Designing a minibinder against ribosome-recycling factor

The starting design is a 63-residue helical minibinder that lays its second and third helices against ribosome-recycling factor from Buchnera aphidicola. Every structure here is computed, and every verdict on binding comes from a prediction rather than a measurement.

Target: MINEIYSQNCKKMDTCVQLFQTNVSNIRTGRASPALLNNIFIEYFGVKTHLQKIANITVENSHTLKIHVFDNSITVLIRKAILNSNLGLNPIEHGQNILVPIPELTEDRRKNLIKMIRLDAEKSRVCIRNIRRNTNSKIKEFSKKEIISKDHEYIDQIKIQKITDEYIKKIDNILLKKEQEIMKF

Starting binder: MKTPEELAKELIKEIKGKSPEEAQIVAYELITEYINANDDLIDDEGIELLRALLNYVKYLAKQ

This is the structural model for those sequences.
């Protein structure tokens, strides 16, 4: 069935896009995000507890996280947990608040990351174009077997090209957004 | 020529003991290269296995 050809094509192209998105999302910058502290646990009354359950984590500015602690008795524990996390962060106590400055990327690191993600984006685009090529070959076989007309073959190839362009645009948008983040933070 | 099942076994072996971030990098490299080289041979079961592998690696990062 031709609908199965479209479904397989889109699932494969979506997988390529999701792989690229996952890979670039893994790259850390100097951007302050509460997600940086997702894996920080505090022993609170004998129970291992997520930091976000016992404190309010907000963005003070683009390079600094703010942790508001309702219970001042655990401020030292939170600061120690962040220091011991191997994130390279140096929290600063200020009353019931802890400020966590996020270090900027070095210029050499920025250049290397941008080069790397551009290469990865091109690899993903090549993968998407290969999927289009193989899908068009399957459509051509259906036309040769007279399952679809030659007019339908042409229409389907135009549709596959439009679908391909949409997935390529998704790769380009992901790349642009991450490049801007790397250059800014 | 490697099947999707053989790729899955290789990926699980390669990510054993790695951090979630390292596992995502390995998954990206192995799955992307596999799709690029073998797309015309991947059937519906293969596609779903590759998507399940990606979801598994994403799940590890949410632990």

On helix 2, binder Tyr28, Ile31 and Ile35 cover a largely nonpolar stretch including target Cys16, Leu19, Phe20, Cys127 and Ile131, while binder Asp39 pairs with target Lys12. From helix 3, binder Leu54 meets target Gln18 and Leu19, and binder Arg51 pairs with target Asp14. All edits are to the binder.

Q: Would a variant with lysine in place of Glu21, arginine in place of Ile25 and lysine in place of Arg51 beat the starting design?

A: Probably not; it is predicted to fall far short, with no reliable placement. Arg51 ties together target Lys11, Asp14 and Thr15, a network lysine may struggle to maintain, though any of the edits could be responsible.

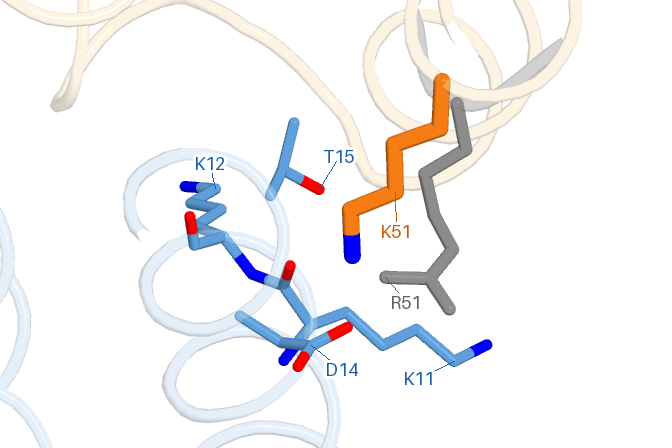
Lysine in place of Arg51, overlaid on the earlier pose near target Lys11, Asp14 and Thr15, with the old side chain gray, the new orange and target residues blue. Each close-up shows one of several predicted models, with close polar atoms joined by dashes; the description keeps to bonds found in a majority of the models.

Q: What happens to affinity with tyrosine in place of Glu21 and tryptophan in place of Leu54?

A: Predicted affinity falls, and the pose becomes uncertain. Glu21 rests on target Asn26, and Leu54 on target Gln18 and Leu19. Large rings may crowd either site.

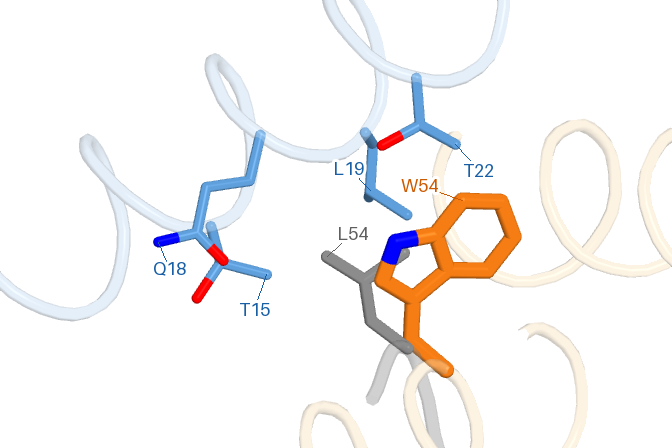
Tryptophan in place of Leu54, near target Gln18 and Leu19.

Q: What do phenylalanine in place of Glu21 and asparagine in place of Ile35 do to affinity?

A: They lower it sharply in the prediction, leaving no dependable pose. Ile35 sits against target Cys16, Cys127 and Ile131, where a polar amide would plausibly lack partners.

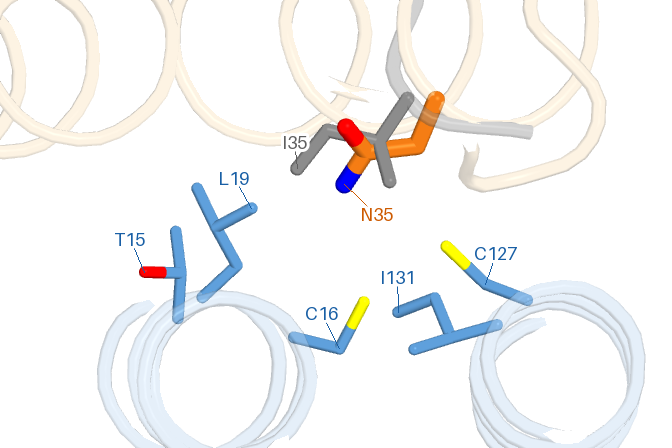
Asparagine in place of Ile35, overlaid on the earlier pose near target Cys16, Cys127 and Ile131.

Q: How does a variant with valine in place of Gln24, methionine in place of Ile31 and glutamine in place of Asp39 compare with the starting design?

A: It is predicted to fall well short, and its placement is unresolved. Gln24 touches target Thr22 and Ile31 touches target Leu19. Asp39 bonds to target Lys12 and Asn134, and a longer glutamine might miss that geometry.

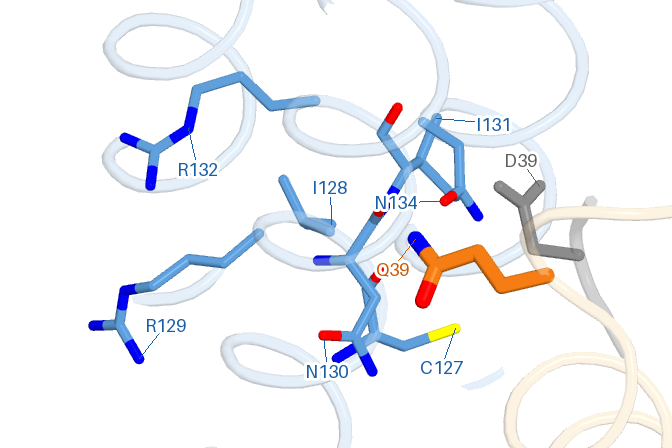
Glutamine in place of Asp39, overlaid on the earlier pose near target Ile131 and Asn134.

Q: Do alanine in place of Glu33 and leucine in place of Asp39 affect binding?

A: They seem to: predicted binding weakens, without a trustworthy pose. Glu33 only grazes target Lys123, so the likelier cost is at 39, where leucine's side chain cannot bond to target Lys12 or Asn134.

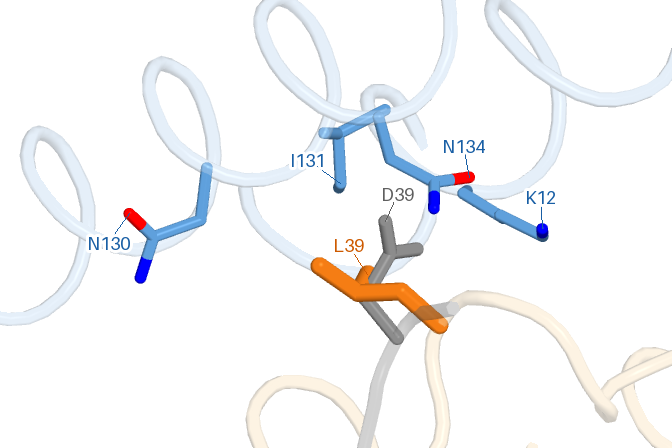
Leucine in place of Asp39, near target Lys12 and Asn134.

Q: Would valine in place of Ala27 and glutamine in place of Glu33 beat the starting design?

A: Probably not; predicted binding is far weaker and the pose unsettled. The original residues merely brush target Leu19 and Lys123 respectively, so the contacts do not explain the loss.

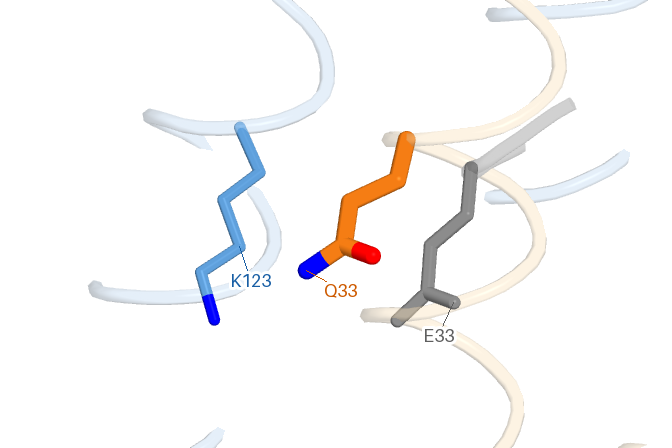
Glutamine in place of Glu33, near target Lys123.

Q: What happens to affinity with arginine in place of Gln24, phenylalanine in place of Tyr28 and glutamate in place of Leu41?

A: Predicted affinity rises, and all three edits carry forward. Where Gln24 touches target Thr22, the longer Arg24 hydrogen-bonds to the side chain and backbone of target Asn23. Phe28 keeps the ring's contacts with target Leu19, Phe20, Asn23 and Asp120, suggesting that tyrosine's hydrogen bond to the Asp120 backbone is dispensable. Position 41 has no lasting target contact either way, and binder Arg51 loses its bond to target Thr15.

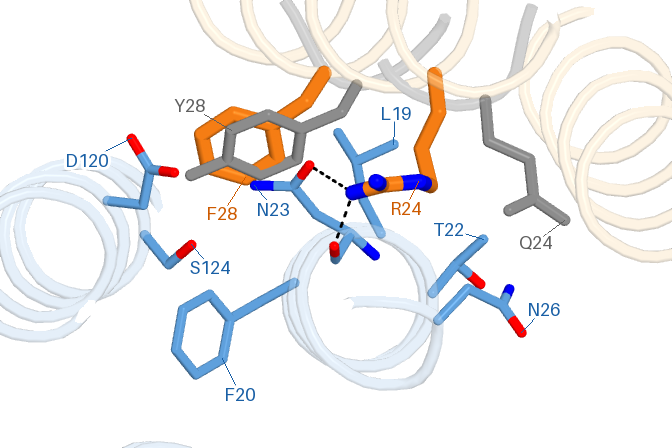
Phenylalanine in place of Tyr28 and arginine in place of Gln24, near target Leu19, Phe20, Asn23 and Asp120.

Q: What do glutamate in place of Phe28, lysine in place of Glu48 and arginine in place of Lys62 do to affinity?

A: They lower predicted affinity greatly, and no convincing pose emerges. Glu28 would put a negative charge by nonpolar target Leu19 and Phe20 and acidic Asp120. Lys48 might also repel target Lys11.

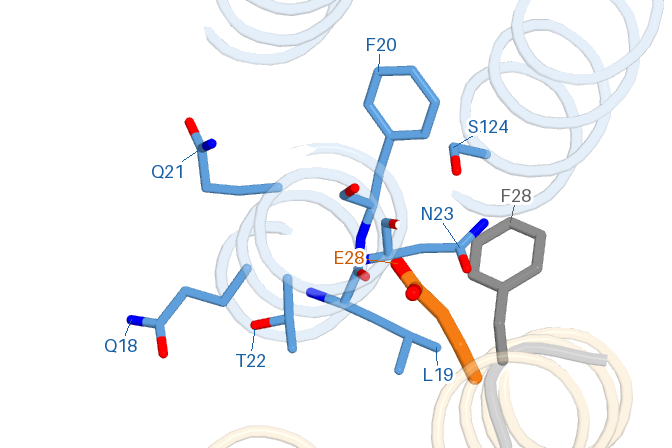
Glutamate in place of Phe28, overlaid on the earlier pose near target Leu19 and Phe20.

Q: How does a variant with lysine in place of Arg24, proline in place of Phe28 and glutamate in place of Gln63 compare with the best design so far?

A: It falls far short in the prediction, with no reliable placement. Proline removes the ring and probably distorts helix 2, while lysine may not reproduce Arg24's bonds to target Asn23.

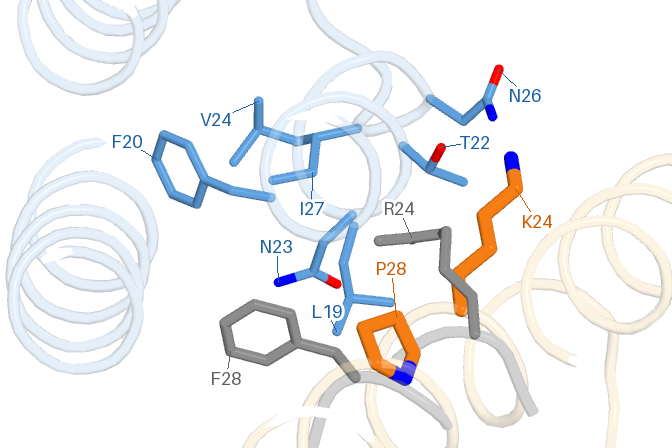
Proline in place of Phe28 and lysine in place of Arg24, overlaid on the earlier pose near target Leu19, Phe20 and Asn23.

Q: Do glutamine in place of Phe28 and lysine in place of Ile31 affect binding?

A: They seem to: modelled binding weakens severely and the pose is unresolved. Both original residues cover target Leu19, and polar replacements are probably poor company for it.

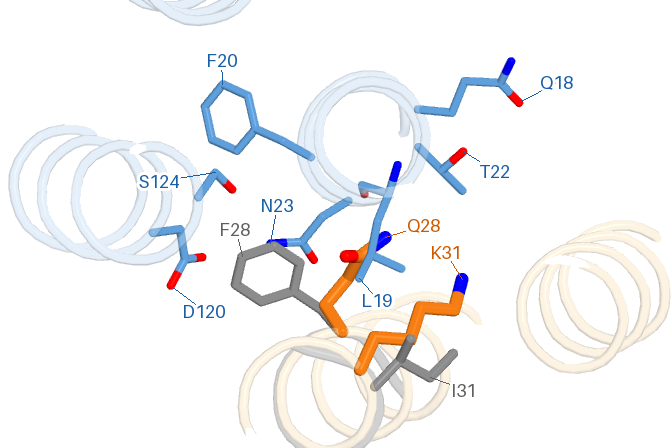
Glutamine in place of Phe28 and lysine in place of Ile31, overlaid on the earlier pose near target Leu19 and Phe20.

Q: Would leucine in place of Phe28, arginine in place of Glu29 and leucine in place of Ile42 beat the best design so far?

A: Probably not; the variant is predicted to trail badly, without a dependable pose. Leucine at 28 lacks the ring's broad face, Arg29 could repel target Lys123, and Ile42's fit against target Lys12 may change.

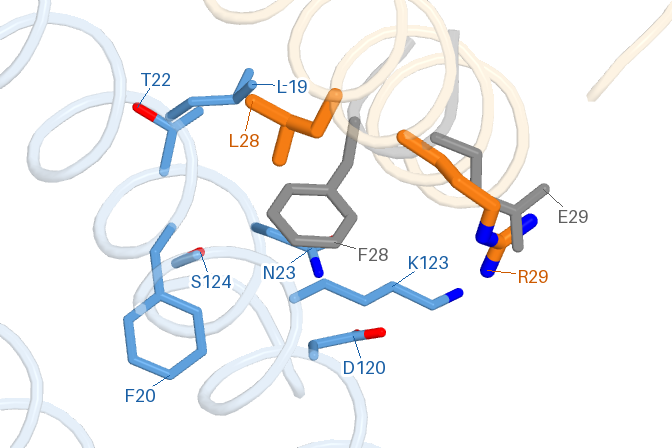
Leucine in place of Phe28 and arginine in place of Glu29, overlaid on the earlier pose near target Leu19, Phe20 and Lys123.

Q: What happens to affinity with tyrosine in place of Phe28, aspartate in place of Val57 and valine in place of Gln63?

A: Predicted affinity falls. The binder shifts, and Tyr28 lies against target Asp120 and Lys123, away from Leu19 and Phe20. Binder Arg24 gains a salt bridge to target Asp120, but Ile31 leaves target Leu19 and position 63 loses its backbone bond to target Asn39. Tyrosine reaches Leu19 in the starting design, so it alone may not cause the shift.

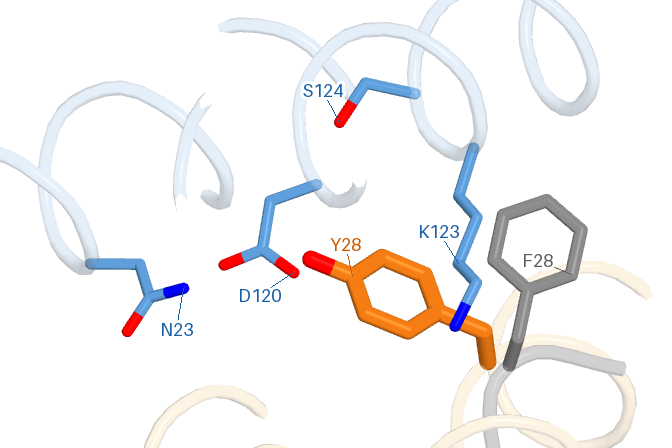
Tyrosine in place of Phe28, with the old binder overlaid on the new pose, near target Asp120 and Lys123.

Q: What do alanine in place of Arg24, isoleucine in place of Phe28 and isoleucine in place of Arg51 do to affinity?

A: They lower it steeply in the prediction, and placement becomes uncertain. The ring goes, along with the side chains that bond to target Asn23 and Asp14; their separate costs are unknown.

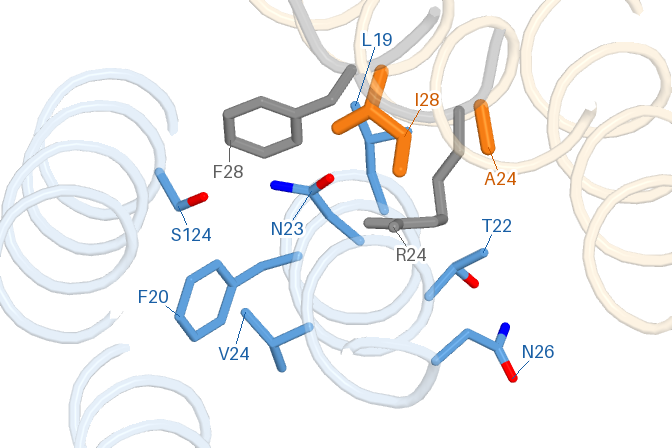
Isoleucine in place of Phe28 and alanine in place of Arg24, overlaid on the earlier pose near target Leu19, Phe20 and Asn23.

Q: How does a variant with valine in place of Leu54 and glycine in place of Ala61 compare with the best design so far?

A: It is predicted to outperform it, and both edits are kept. Val54 still meets target Gln18 and Leu19, and Gly61 makes a backbone hydrogen bond to target Asn39. Binder Arg24 trades target Asn23 for Thr22, while Phe28 adds target Lys123 and Ile35 regains target Ile131. Smaller residues may let the helices settle more snugly.

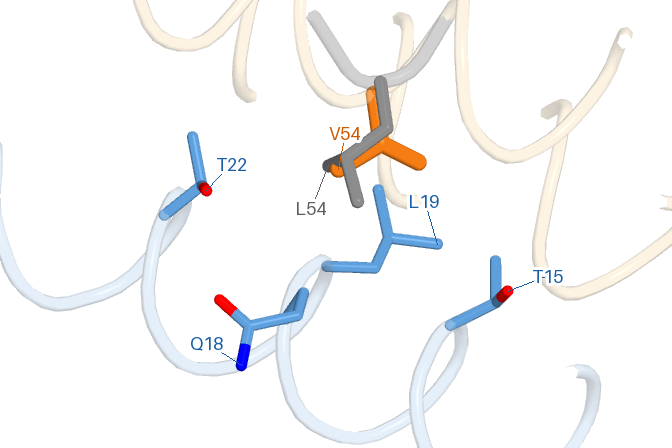
Valine in place of Leu54, near target Gln18 and Leu19.

Q: Do alanine in place of Pro4, arginine in place of Ile25 and valine in place of Ile31 affect binding?

A: They seem to: predicted binding improves, and all three carry forward. Ile25 only skims target Asn23, whereas Arg25 forms a salt bridge with target Asp120, despite nearby Lys123. Val31 keeps target Leu19, binder Ile35 gains target Thr15, and position 4 stays off the interface. Arg25 also appears in the first variant, so its company evidently matters.

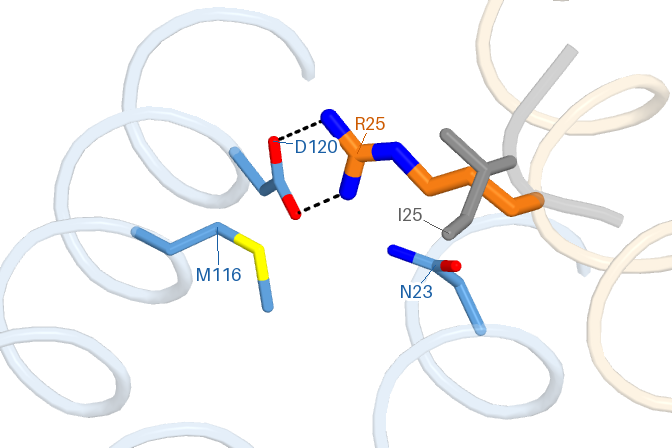
Arginine in place of Ile25, near target Asn23, Met116 and Asp120.

Q: Would lysine in place of Arg25 and asparagine in place of Asp39 beat the best design so far?

A: Probably not; they are predicted to be about even, and neither edit is kept. Lys25 loses the salt bridge to target Asp120. Asn39 replaces the one to target Lys12 with a hydrogen bond and still touches target Ile131 and Asn134. Neither bridge seems essential, and at 39 a short polar shape may matter more than charge.

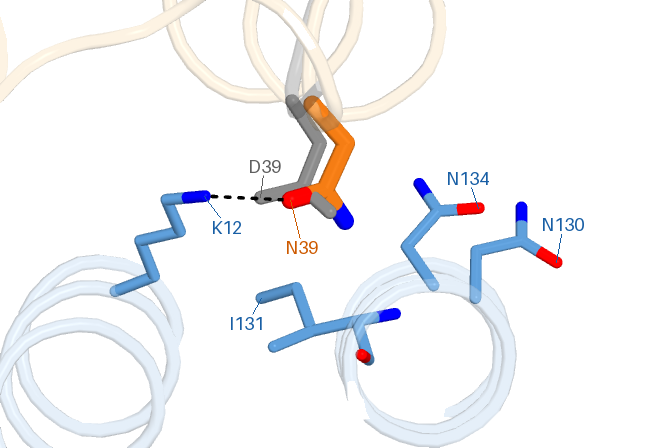
Asparagine in place of Asp39, near target Lys12, Ile131 and Asn134.

Q: What happens to affinity with glycine in place of both Arg25 and Phe28?

A: Predicted affinity plunges, and no credible pose remains. The bridge to target Asp120 and the ring over target Leu19 and Phe20 both go, and glycines may loosen the helix.

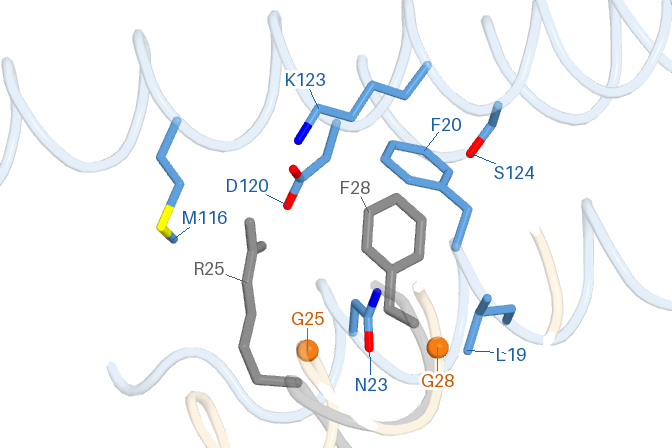
Glycine in place of Phe28 and Arg25, near target Leu19, Phe20 and Asp120.

Q: What do histidine in place of Arg24 and tyrosine in place of Val54 do to affinity?

A: They lower it greatly in the prediction. Yet His24 keeps arginine's contacts with target Thr22 and Asn26, and Tyr54 retains target Gln18 and Leu19 while adding a hydrogen bond to Thr22. Binder Asp40 loses some contact with target Asn134, but the contacts hardly explain the drop. Bulk at 54 is a suspect, as with tryptophan earlier.

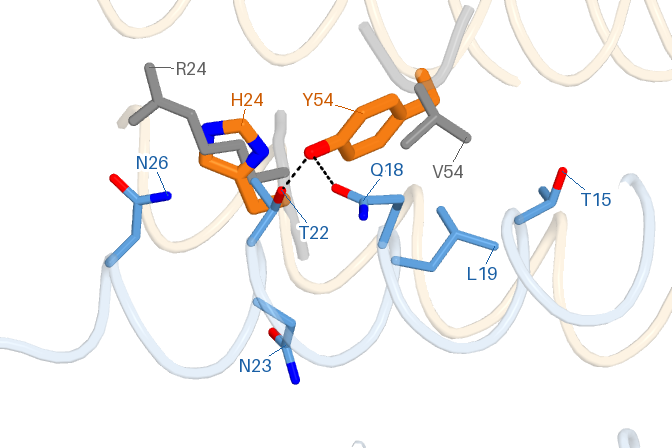
Tyrosine in place of Val54 and histidine in place of Arg24, near target Gln18, Leu19, Thr22 and Asn26.

The best design overall carries Ala4, Arg24, Arg25, Phe28, Val31, Glu41, Val54 and Gly61. It is predicted to bind far better than the start, with a confidently modelled interface.

Final binder: MKTAEELAKELIKEIKGKSPEEARRVAFELVTEYINANDDEIDDEGIELLRALVNYVKYLGKQ

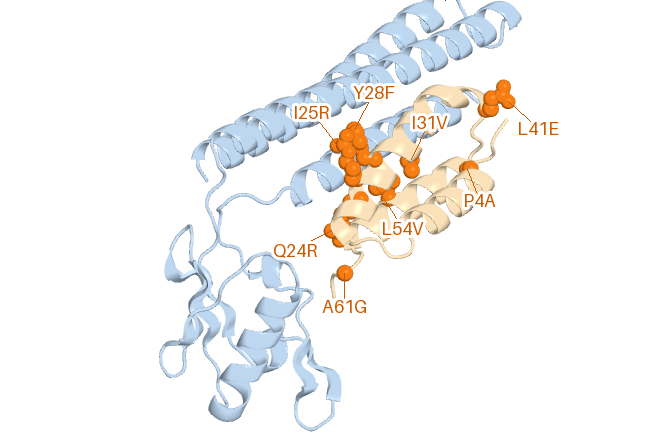
The final complex, with the target pale blue, the binder pale orange and side chains that differ from the start as orange spheres.

Since edits always come in groups, single-position preferences are inferences. The predictions favor a nonpolar center: phenylalanine at binder position 28 over target Leu19 and Phe20, compact branched residues at 31 and 54 by target Leu19, and isoleucine at 35 against target Cys16, Cys127 and Ile131. Around it, they favor aspartate or asparagine at 39 for target Lys12 and Asn134, arginine at 51 for target Asp14, arginine at 24 by target Thr22 and Asn26, and arginine or lysine at 25 near target Asp120. They argue against losing the ring at 28, polar residues at 31 or 35, glutamine or leucine at 39, and large rings at 54.